# A nanobody against phosphoribosyl-dephospho-CoA transferase

The target is a phosphoribosyl-dephospho-CoA transferase from Oxalobacteraceae, or possibly one domain of it. Its site brings together helices, strands and loops, with charged and hydrophobic side chains close together. All structures and outcomes here are computational predictions, plausible but not measured by experiment.

Target sequence: MSSVERHALVWLNDAGWSAAIAAARPEHQAALGQWQREDWPAVARRLDADAAPDEVCLGLPLPPDAHGTKVRIALRACATHIARTSDAIELKSALPAAGAWREHLATLCDEAPGLRVFGSLAMQALTGLRYVSPASDIDVLFRPASSQQLSEVVTRLVRNVEHLPLDGEIVFPGGAAVSWKEWRIATTHPAKVMVKELRTVRLADAASLLATLEEQ

Starting nanobody: QVQLQESGGGLVQTGGSLRLSCKASGRTFDLLNSAWSRQAPGKQREFVASIFWDGSITYYSGSVKGRFTVSRDNAKETVYLQMNDLKPEDSAVYYCAASEGGLGGKSVDRADYWGRGTQVTVSS

A model of the two together, with the target as the first chain:
């Protein structure tokens, strides 16, 4: 069973980069070389169907090119090619890269200290390269410890959407991830929600996900 | 405007320790990612270590990993470099750098602010 969750940060060692570069398309090799030199992390994604038991599947999102094109290089790494891992960075860690969002994000971090971030803002914070554009979202990640904490965080996210382009996911025990916007609607109008997991995408009832928080 | 001032350099014997400090003044330092670089005579400047503003991520060059530790105290607006098991190859002018943006990784190419440097000399 893999211990690396979706959105986790994964740093490869030199053997891992050598393998990734050797497998890559020629047009991606320069970018992978830069990632190796800087020791920037890749981002864990849903496992490919044929991934080996000790493999993780990674994405390396490149900053938009001069035409606005976004490329995400797909990688795999086995356990011996991984130097370290961490969770997605905390939202507060991205404040230096937040630009015009900084003041409102700082307030949100104080009100909801467990928020993490992925996507364009996280990559901008991790690399210093320009990922964020006027159309970008702020993709937050939250792992609730209780149904009450979940309700409180969703309330704070709703309050802030007028000032911040918030998006992102709630991750339930066991790794079931649900859009927080979809979650909000489903708890007021009972419906199935789309669940993203390490190996699958499925539909589930909101009640079944809430039950996982009550078992804690 | 942010001004950075390094201190703590000096002469030390091989195997010894020093702690460098980088004191910031001006804008709020606690929102700047920071880094250390060094330059020996006749050599290109090289990356040493970096730290996110909140201490959450650190990087080290391969030549110093395991011997040097970067840290910060935002209440004192200071970044530190603890240097242990010093070698003659560590002799250099050490520079503090900082960025308002997303300075990350093992380079300081995007740093907005630089200190004037402090000399470290490691004798045999």
């Amino acid at each position: 069973m893999s211990s690396v969750e979706r959105h986790a940060l994964v740093w490869l060692n030199d053997a891992g980069w050598s393998a990734a570069i050797a497998a890559a398309r020629p047009e991606h090799q320069a970018a992978l070389g830069q990632w190796q030199r800087e020791d920037w992390p890749a981002v864990a994604r849903r496992l490919d169907a044929d991934a080996a038991p000790d493999e993780v599947c990674l994405g390396l999102p490149l900053p938009p090119d001069a035409h606005g094109t976004k490329v995400r290089i797909a990688l795999r790494a086995c356990a011996t090619h991984i130097a370290r891992t961490s969770d997605a960075i905390e939202l507060k860690s991205a404040l230096p890269a937040a630009g015009a969002w900084r003041e409102h994000l700082a307030t949100l971090c104080d009100e909801a200290p467990g928020l993490r971030v992925f996507g364009s803002l996280a990559m901008q914070a991790l690399t210093g390269l320009r990922y964020v554009s006027p159309a970008s979202d702020i993709d937050v990640l939250f792992r609730p410890a209780s149904s009450q904490q979940l309700s409180e965080v969703v309330t704070r996210l709703v309050r802030n959407v007028e000032h911040l382009p918030l998006d992102g996911e709630i991750v339930f025990p066991g790794g079931a991830a649900v859009s927080w916007k979809e979650w909000r609607i489903a708890t007021t109008h009972p419906a199935k929600v789309m669940v993203k997991e390490l190996r699958t995408v499925r539909l589930a009832d909101a009640a079944s996900l809430l039950a996982t928080l009550e078992e804690q | 405007q942010v001004q950075l001032q390094e201190s703590g350099g000096g002469l030390v014997q091989t195997g010894g320790s020093l702690r460098l400090s980088c004191k910031a003044s001006g804008r709020t330092f606690d929102l700047l990612n920071s880094a250390w670089s060094r330059q020996a005579p006749g050599k290109q400047r090289e990356f040493v270590a970096s730290i996110f503003w909140d201490g959450s991520i650190t990087y080290y060059s391969g030549s110093v990993k395991g011997r040097f530790t970067v840290s910060r105290d935002n209440a004192k607006e200071t970044v530190y470099l603890q240097m242990n098991d010093l070698k003659p190859e560590d002799s250099a002018v050490y520079y503090c750098a900082a960025s308002e943006g997303g300075l990350g990784g093992k380079s300081v190419d995007r740093a907005d602010y630089w200190g004037r440097g402090t000399q470290v000399t490691v004798s045999s």

Numbering runs sequentially along each chain, without an antibody numbering scheme, and every substitution is in the binder. Initially, the nanobody's CDR1 loop touches target Leu95, CDR2 lies along Lys92, Ser93 and Leu126, and CDR3 meets Glu38 and Asp39.

## CDR3 and the acidic patch

What happens with methionine in place of Ser34 in CDR1, and in CDR3 phenylalanine in place of Gly105 and arginine in place of Lys106? The modelled interface deteriorates sharply. Phe105 rests against target Arg37, Glu38 and Asp39, but position 106 loses its hydrogen bonds to Glu38 and its salt bridge to Asp39. Position 34 makes no steady contact either way. The three effects cannot be separated, and the starting design stays.

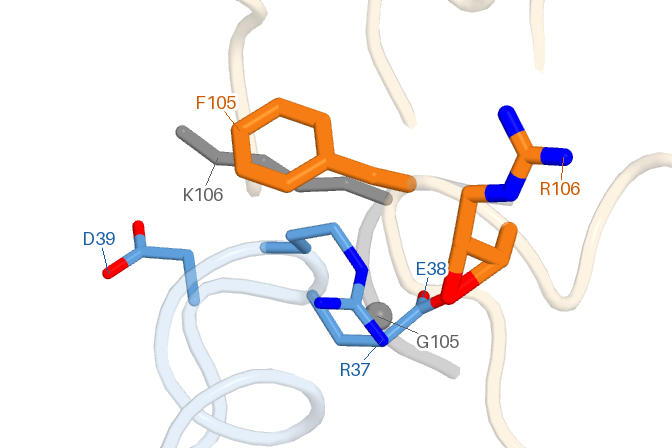
Positions 105 and 106 changing to phenylalanine and arginine near target Arg37, Glu38 and Asp39, with old side chains overlaid in gray, new ones orange and target residues blue. Here and below, any dashes link polar atoms that lie close in one sampled model; the text goes by what most predictions agree on, which may be fewer bonds.

How about asparagine in place of Ser107? Predicted binding is greatly reduced. Serine hydrogen-bonds to target Glu38 through both backbone and side chain, whereas asparagine keeps only the backbone bond. The neighboring Lys106 also loses its salt bridge, so the small hydroxyl may help align this loop.

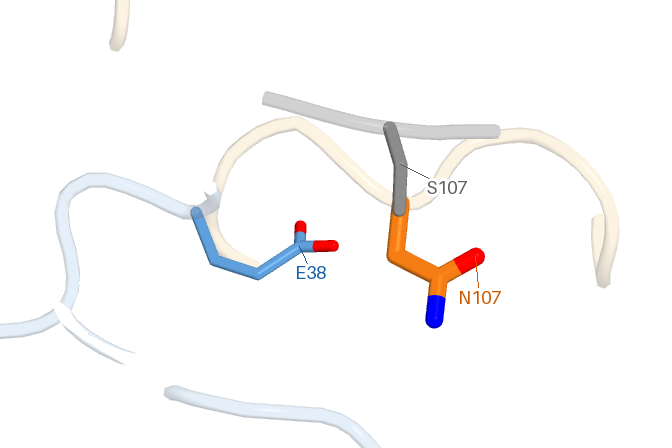
Asparagine in place of Ser107, beside target Glu38.

What does glutamate in place of Gly105 do? It is computed to be highly unfavorable, and the model cannot place the nanobody reliably. Glycine only grazes target Glu38, Trp40 and Leu126. A carboxylate here would plausibly be repelled by the acidic patch.

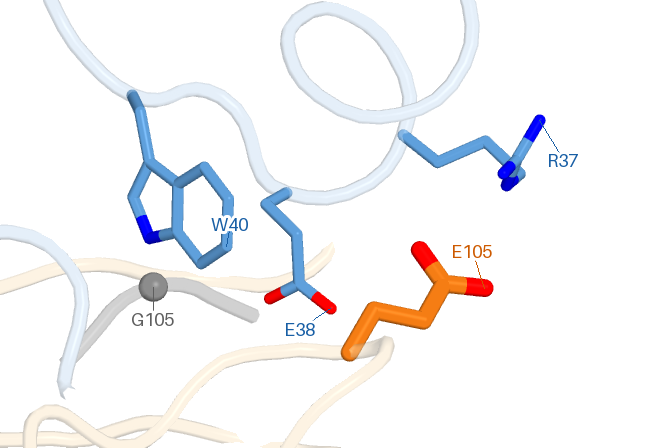
Glutamate in place of Gly105, overlaid on the earlier pose near target Arg37, Glu38 and Trp40.

Suppose we put glycine in place of Asp54 in CDR2, and leucine in place of both Gly102 and Gly105? The design is predicted to bind far more weakly, with no dependable placement. Asp54's hydrogen bond to target Ser93 is forfeited, and the leucines add bulk where glycines skimmed the surface. Any of these could be responsible.

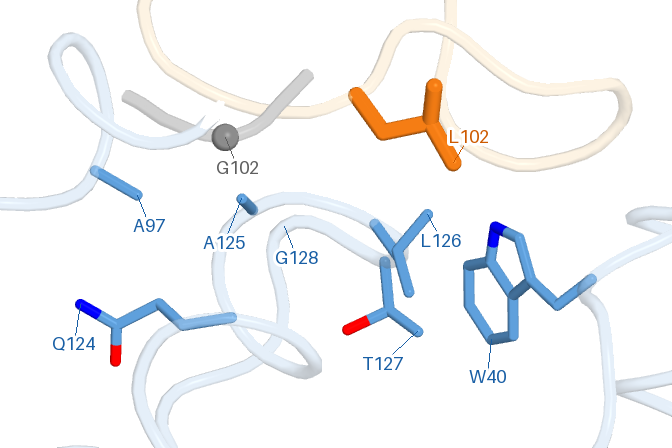
Leucine in place of Gly102, overlaid on the earlier pose near target Trp40 and Gln124 to Gly128.

And alanine in place of Gly102, with arginine in place of both Gly105 and Lys106? The modelled interface improves. Arg105 lies against target Arg37 and hydrogen-bonds through its backbone to Glu38. Arg106 holds Glu38 without the old salt bridge, while Ala102 brushes Ala125 to Gly128. In CDR2, Ile57 now meets target Trp11, Ile89 and Leu126. The credit belongs to the group, and all three substitutions are carried forward.

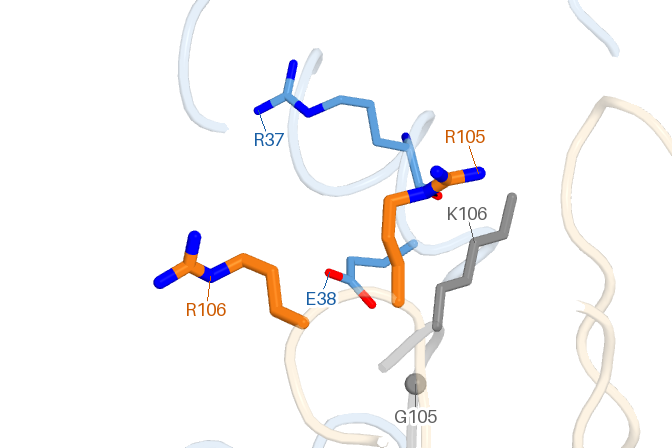
Arginine in place of Gly105 and Lys106, with the old binder overlaid, near target Arg37 and Glu38.

## CDR2 and the hydrophobic patch

What follows from aspartate in place of Ile57? Predicted binding falls steeply against the best design so far, and no trustworthy arrangement emerges. Isoleucine sits among target Trp11, Ile89 and Leu126, where a charge would probably shed water without finding a partner.

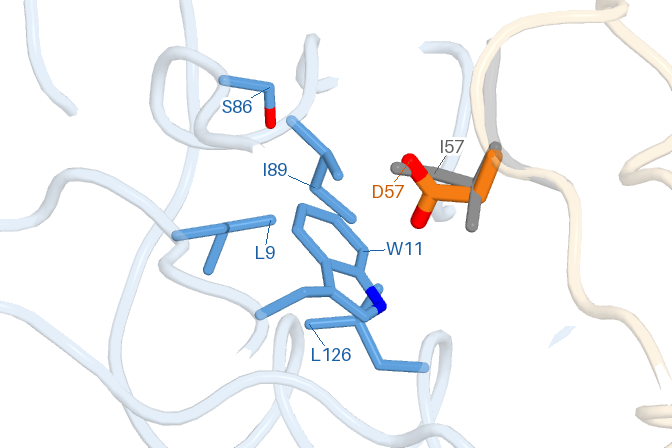
Aspartate in place of Ile57, overlaid on the earlier pose near target Trp11, Ile89 and Leu126.

Then what about leucine in place of Ile57? The modelled interface deteriorates greatly. Of the three target partners, leucine keeps only Trp11, and nearby binder Tyr59 loses its contacts with Trp40 and Leu126. Since the two isomers differ in branching, shape appears to matter as well as hydrophobicity. Ile57 stays.

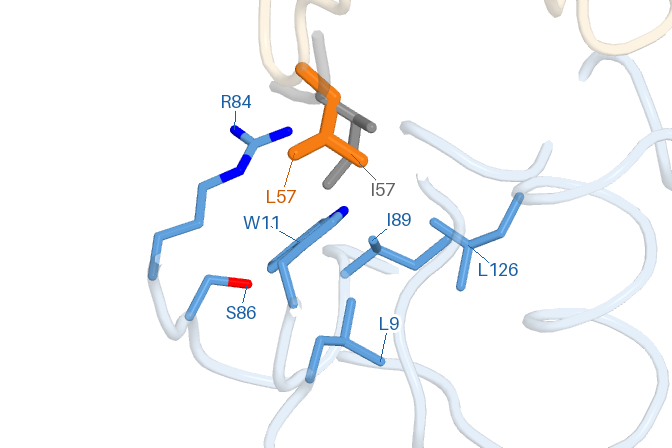
Leucine in place of Ile57, near target Trp11, Ile89 and Leu126.

## CDR3 and the surface around Thr127

How does asparagine in place of Ser107 fare in the remodelled CDR3? This design is predicted to bind more tightly, and becomes the best design so far. Serine no longer has a steady target contact to lose, and asparagine makes none, but Arg106 gains contact with target Trp40. The benefit may be indirect, through loop shape. One substitution can evidently have opposite effects in different surroundings.

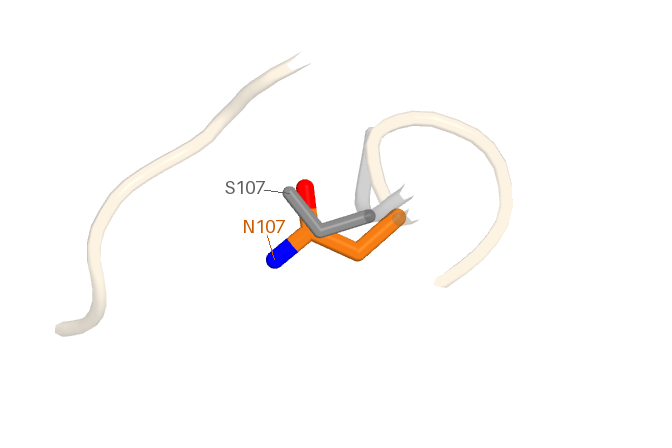
Asparagine in place of Ser107, with no target residue close enough to draw.

What if we return to glycine in place of Ala102? The result is computed to be strongly unfavorable. Alanine by now rests on target Thr127, while glycine only skims nearby residues, and the binder's framework residues Tyr60 and Lys65 lose contacts with Asp39. The methyl group probably fills a small space or steadies the loop, and it is retained.

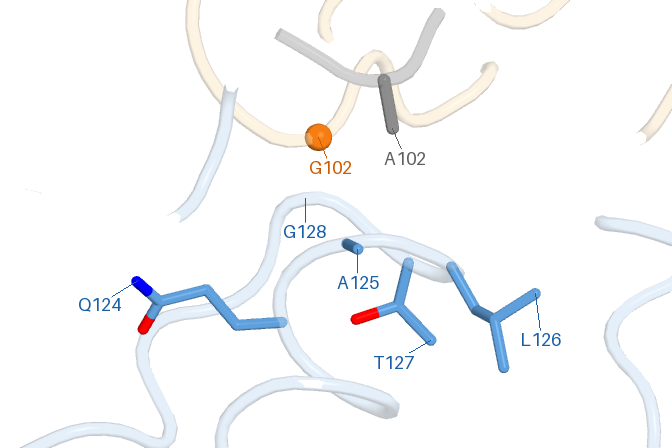
Glycine in place of Ala102, near target Gln124 to Gly128.

And lysine in place of Arg106? Predicted binding is reduced. Arginine lies against target Glu38, Trp40 and Leu129 and hydrogen-bonds to the backbone of Thr127 and Gly128. Lysine preserves only the bond from its own backbone to Glu38. The charge is the same, so arginine's broad guanidinium group, with its several donors, is the likely advantage here.

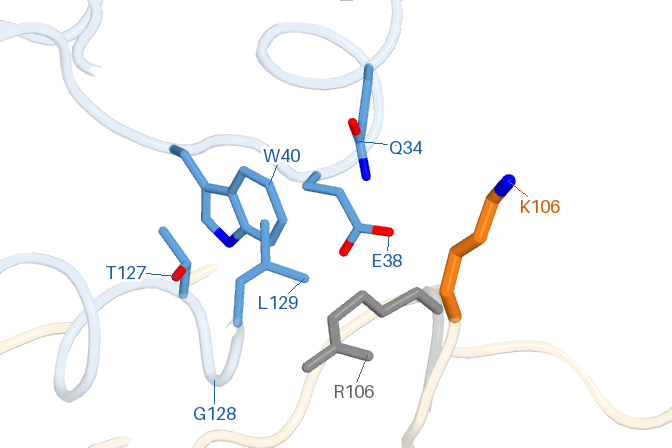
Lysine in place of Arg106, near target Glu38, Trp40 and Thr127 to Leu129.

What comes of tryptophan in place of Phe52 in CDR2, with glycine in place of both Ala102 and Arg105? The modelled interface deteriorates markedly, and the nanobody shifts. Trp52 adds target Ile89 and Ser93 to phenylalanine's partners, Ala125 and Leu126, but both glycines make only glancing contact. Binder Leu31 leaves Leu95 and Pro96, and Ile57 leaves Trp11. Because Gly102 is already costly alone, tryptophan cannot be singled out.

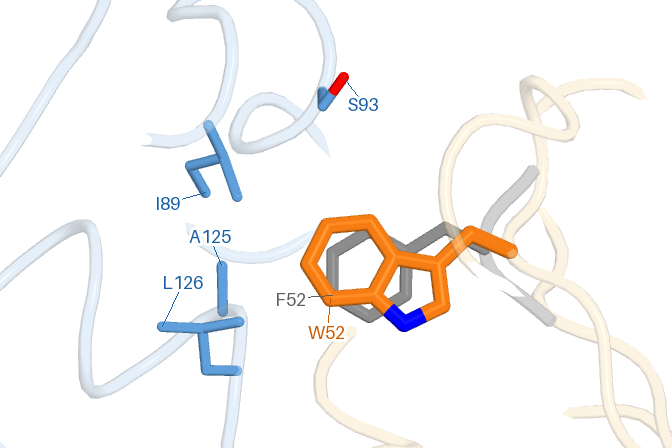
Tryptophan in place of Phe52, near target Ile89, Ser93, Ala125 and Leu126.

## CDR1, CDR2 and the surfaces around Trp40 and Ser93

What of valine in place of Leu31, asparagine in place of Asp54 and lysine in place of Tyr59? Predicted binding is much reduced, and the model settles on no convincing placement. Before the change, Leu31 reaches target Leu95, Pro96 and Arg102, Asp54 bonds to Ser93, and Tyr59 covers Asp39 and Trp40. A shorter side chain, a lost charge or a lost ring could each contribute.

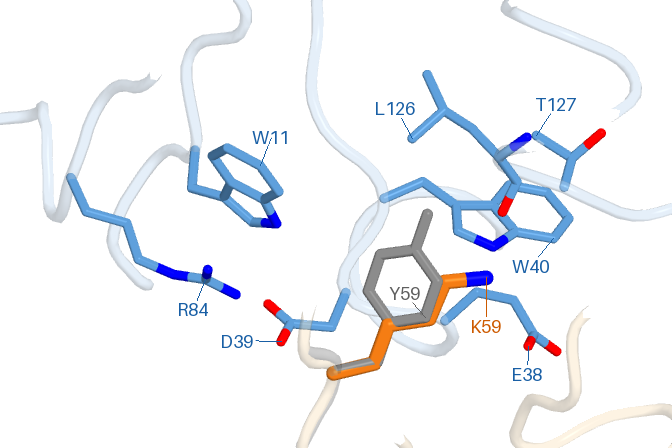
Lysine in place of Tyr59, overlaid on the earlier pose near target Asp39, Trp40 and Leu126.

How does phenylalanine in place of Tyr59 compare? It is computed to be favorable, and is carried forward. The hydrogen bond to the backbone of target Leu126 disappears, but the ring keeps Asp39 and Trp40 and now nestles against Leu126. Binder Phe52 gains Ile89 and Ser93, and Thr58 adds a hydrogen bond to Arg84. Removing the hydroxyl seems to let CDR2 seat more closely.

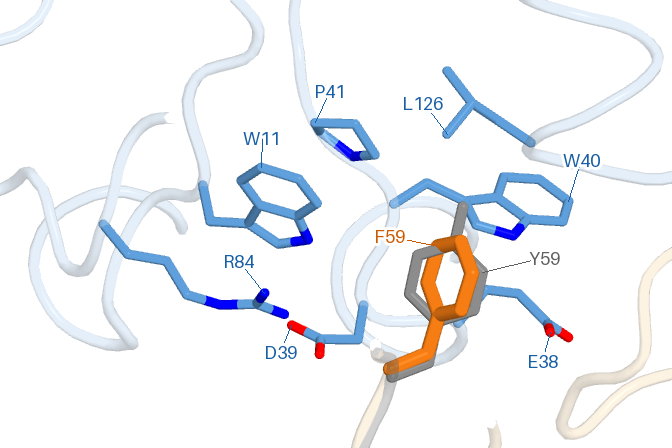
Phenylalanine in place of Tyr59, near target Asp39, Trp40 and Leu126.

What does alanine in place of Asp54 bring? The design is predicted to bind more weakly. Alanine cannot replace the side-chain hydrogen bond to target Ser93, and neighboring Trp53 loses its bond to the Ser93 backbone and its contact with Pro96. Aspartate probably anchors this turn.

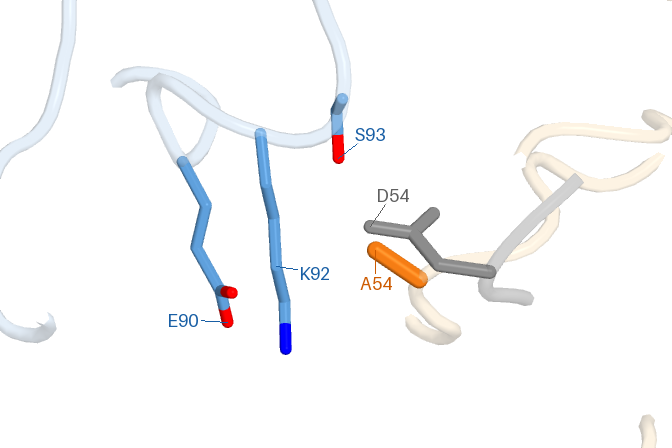
Alanine in place of Asp54, near target Glu90, Lys92 and Ser93.

And tyrosine in place of Phe52, lysine in place of Ile57 and alanine in place of Thr58? The modelled interface deteriorates severely, leaving the nanobody's position uncertain. The first two bring polar groups to the hydrophobic surface around target Ile89 and Leu126, and the third removes a hydroxyl that bonds to Arg84. Their separate costs are unknown.

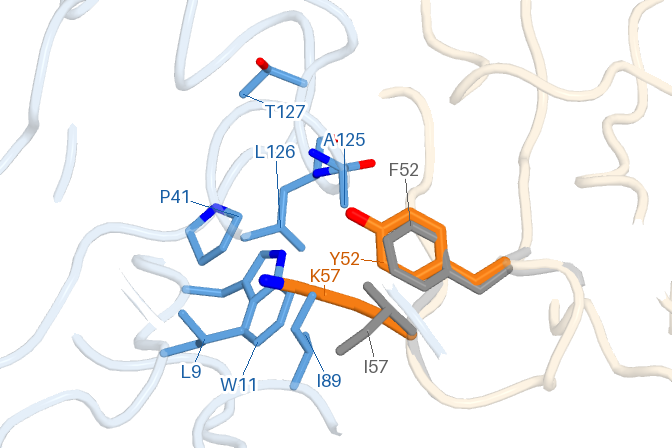
Tyrosine in place of Phe52 and lysine in place of Ile57, overlaid on the earlier pose near target Trp11, Ile89 and Leu126.

## The whole interface

The best design overall carries Phe59, Ala102, Arg105, Arg106 and Asn107. It is predicted to bind far more tightly than the starting nanobody, and its interface is modelled with confidence.

Its sequence: QVQLQESGGGLVQTGGSLRLSCKASGRTFDLLNSAWSRQAPGKQREFVASIFWDGSITFYSGSVKGRFTVSRDNAKETVYLQMNDLKPEDSAVYYCAASEGALGRRNVDRADYWGRGTQVTVSS

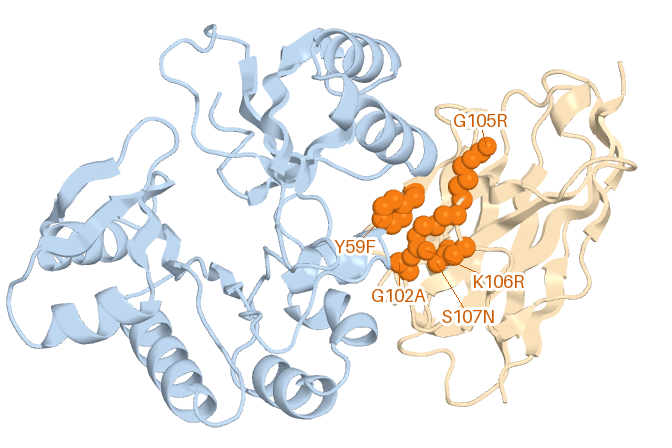
The final complex, with the target pale blue, the binder pale orange and side chains that differ from the start as orange spheres.

What does this target want? The predictions favor a closely fitted hydrophobic CDR2, with Phe52, Ile57 and Phe59 gathered around target Leu126, and Ile57 reaching Trp11 and Ile89. Beside it they favor hydrogen-bonding side chains, notably Asp54 for target Ser93. Binder Trp53, Thr58 and Leu31 also carry contacts, though none is tested alone.

In CDR3 they favor a small alanine at 102 against target Thr127, and arginine at 106 spanning Glu38, Trp40 and the Thr127–Gly128 backbone. Arg105 belongs to this arrangement, although it sits near the like-charged target Arg37 and its own contribution is never isolated. Asn107 helps only in the remodelled loop.

The predictions argue against negative charge at 57 or 105, leucine at 57, and, in the remodelled loop, glycine at 102 or lysine at 106. Similar chemistry is not enough where the fit appears to depend on a side chain's shape.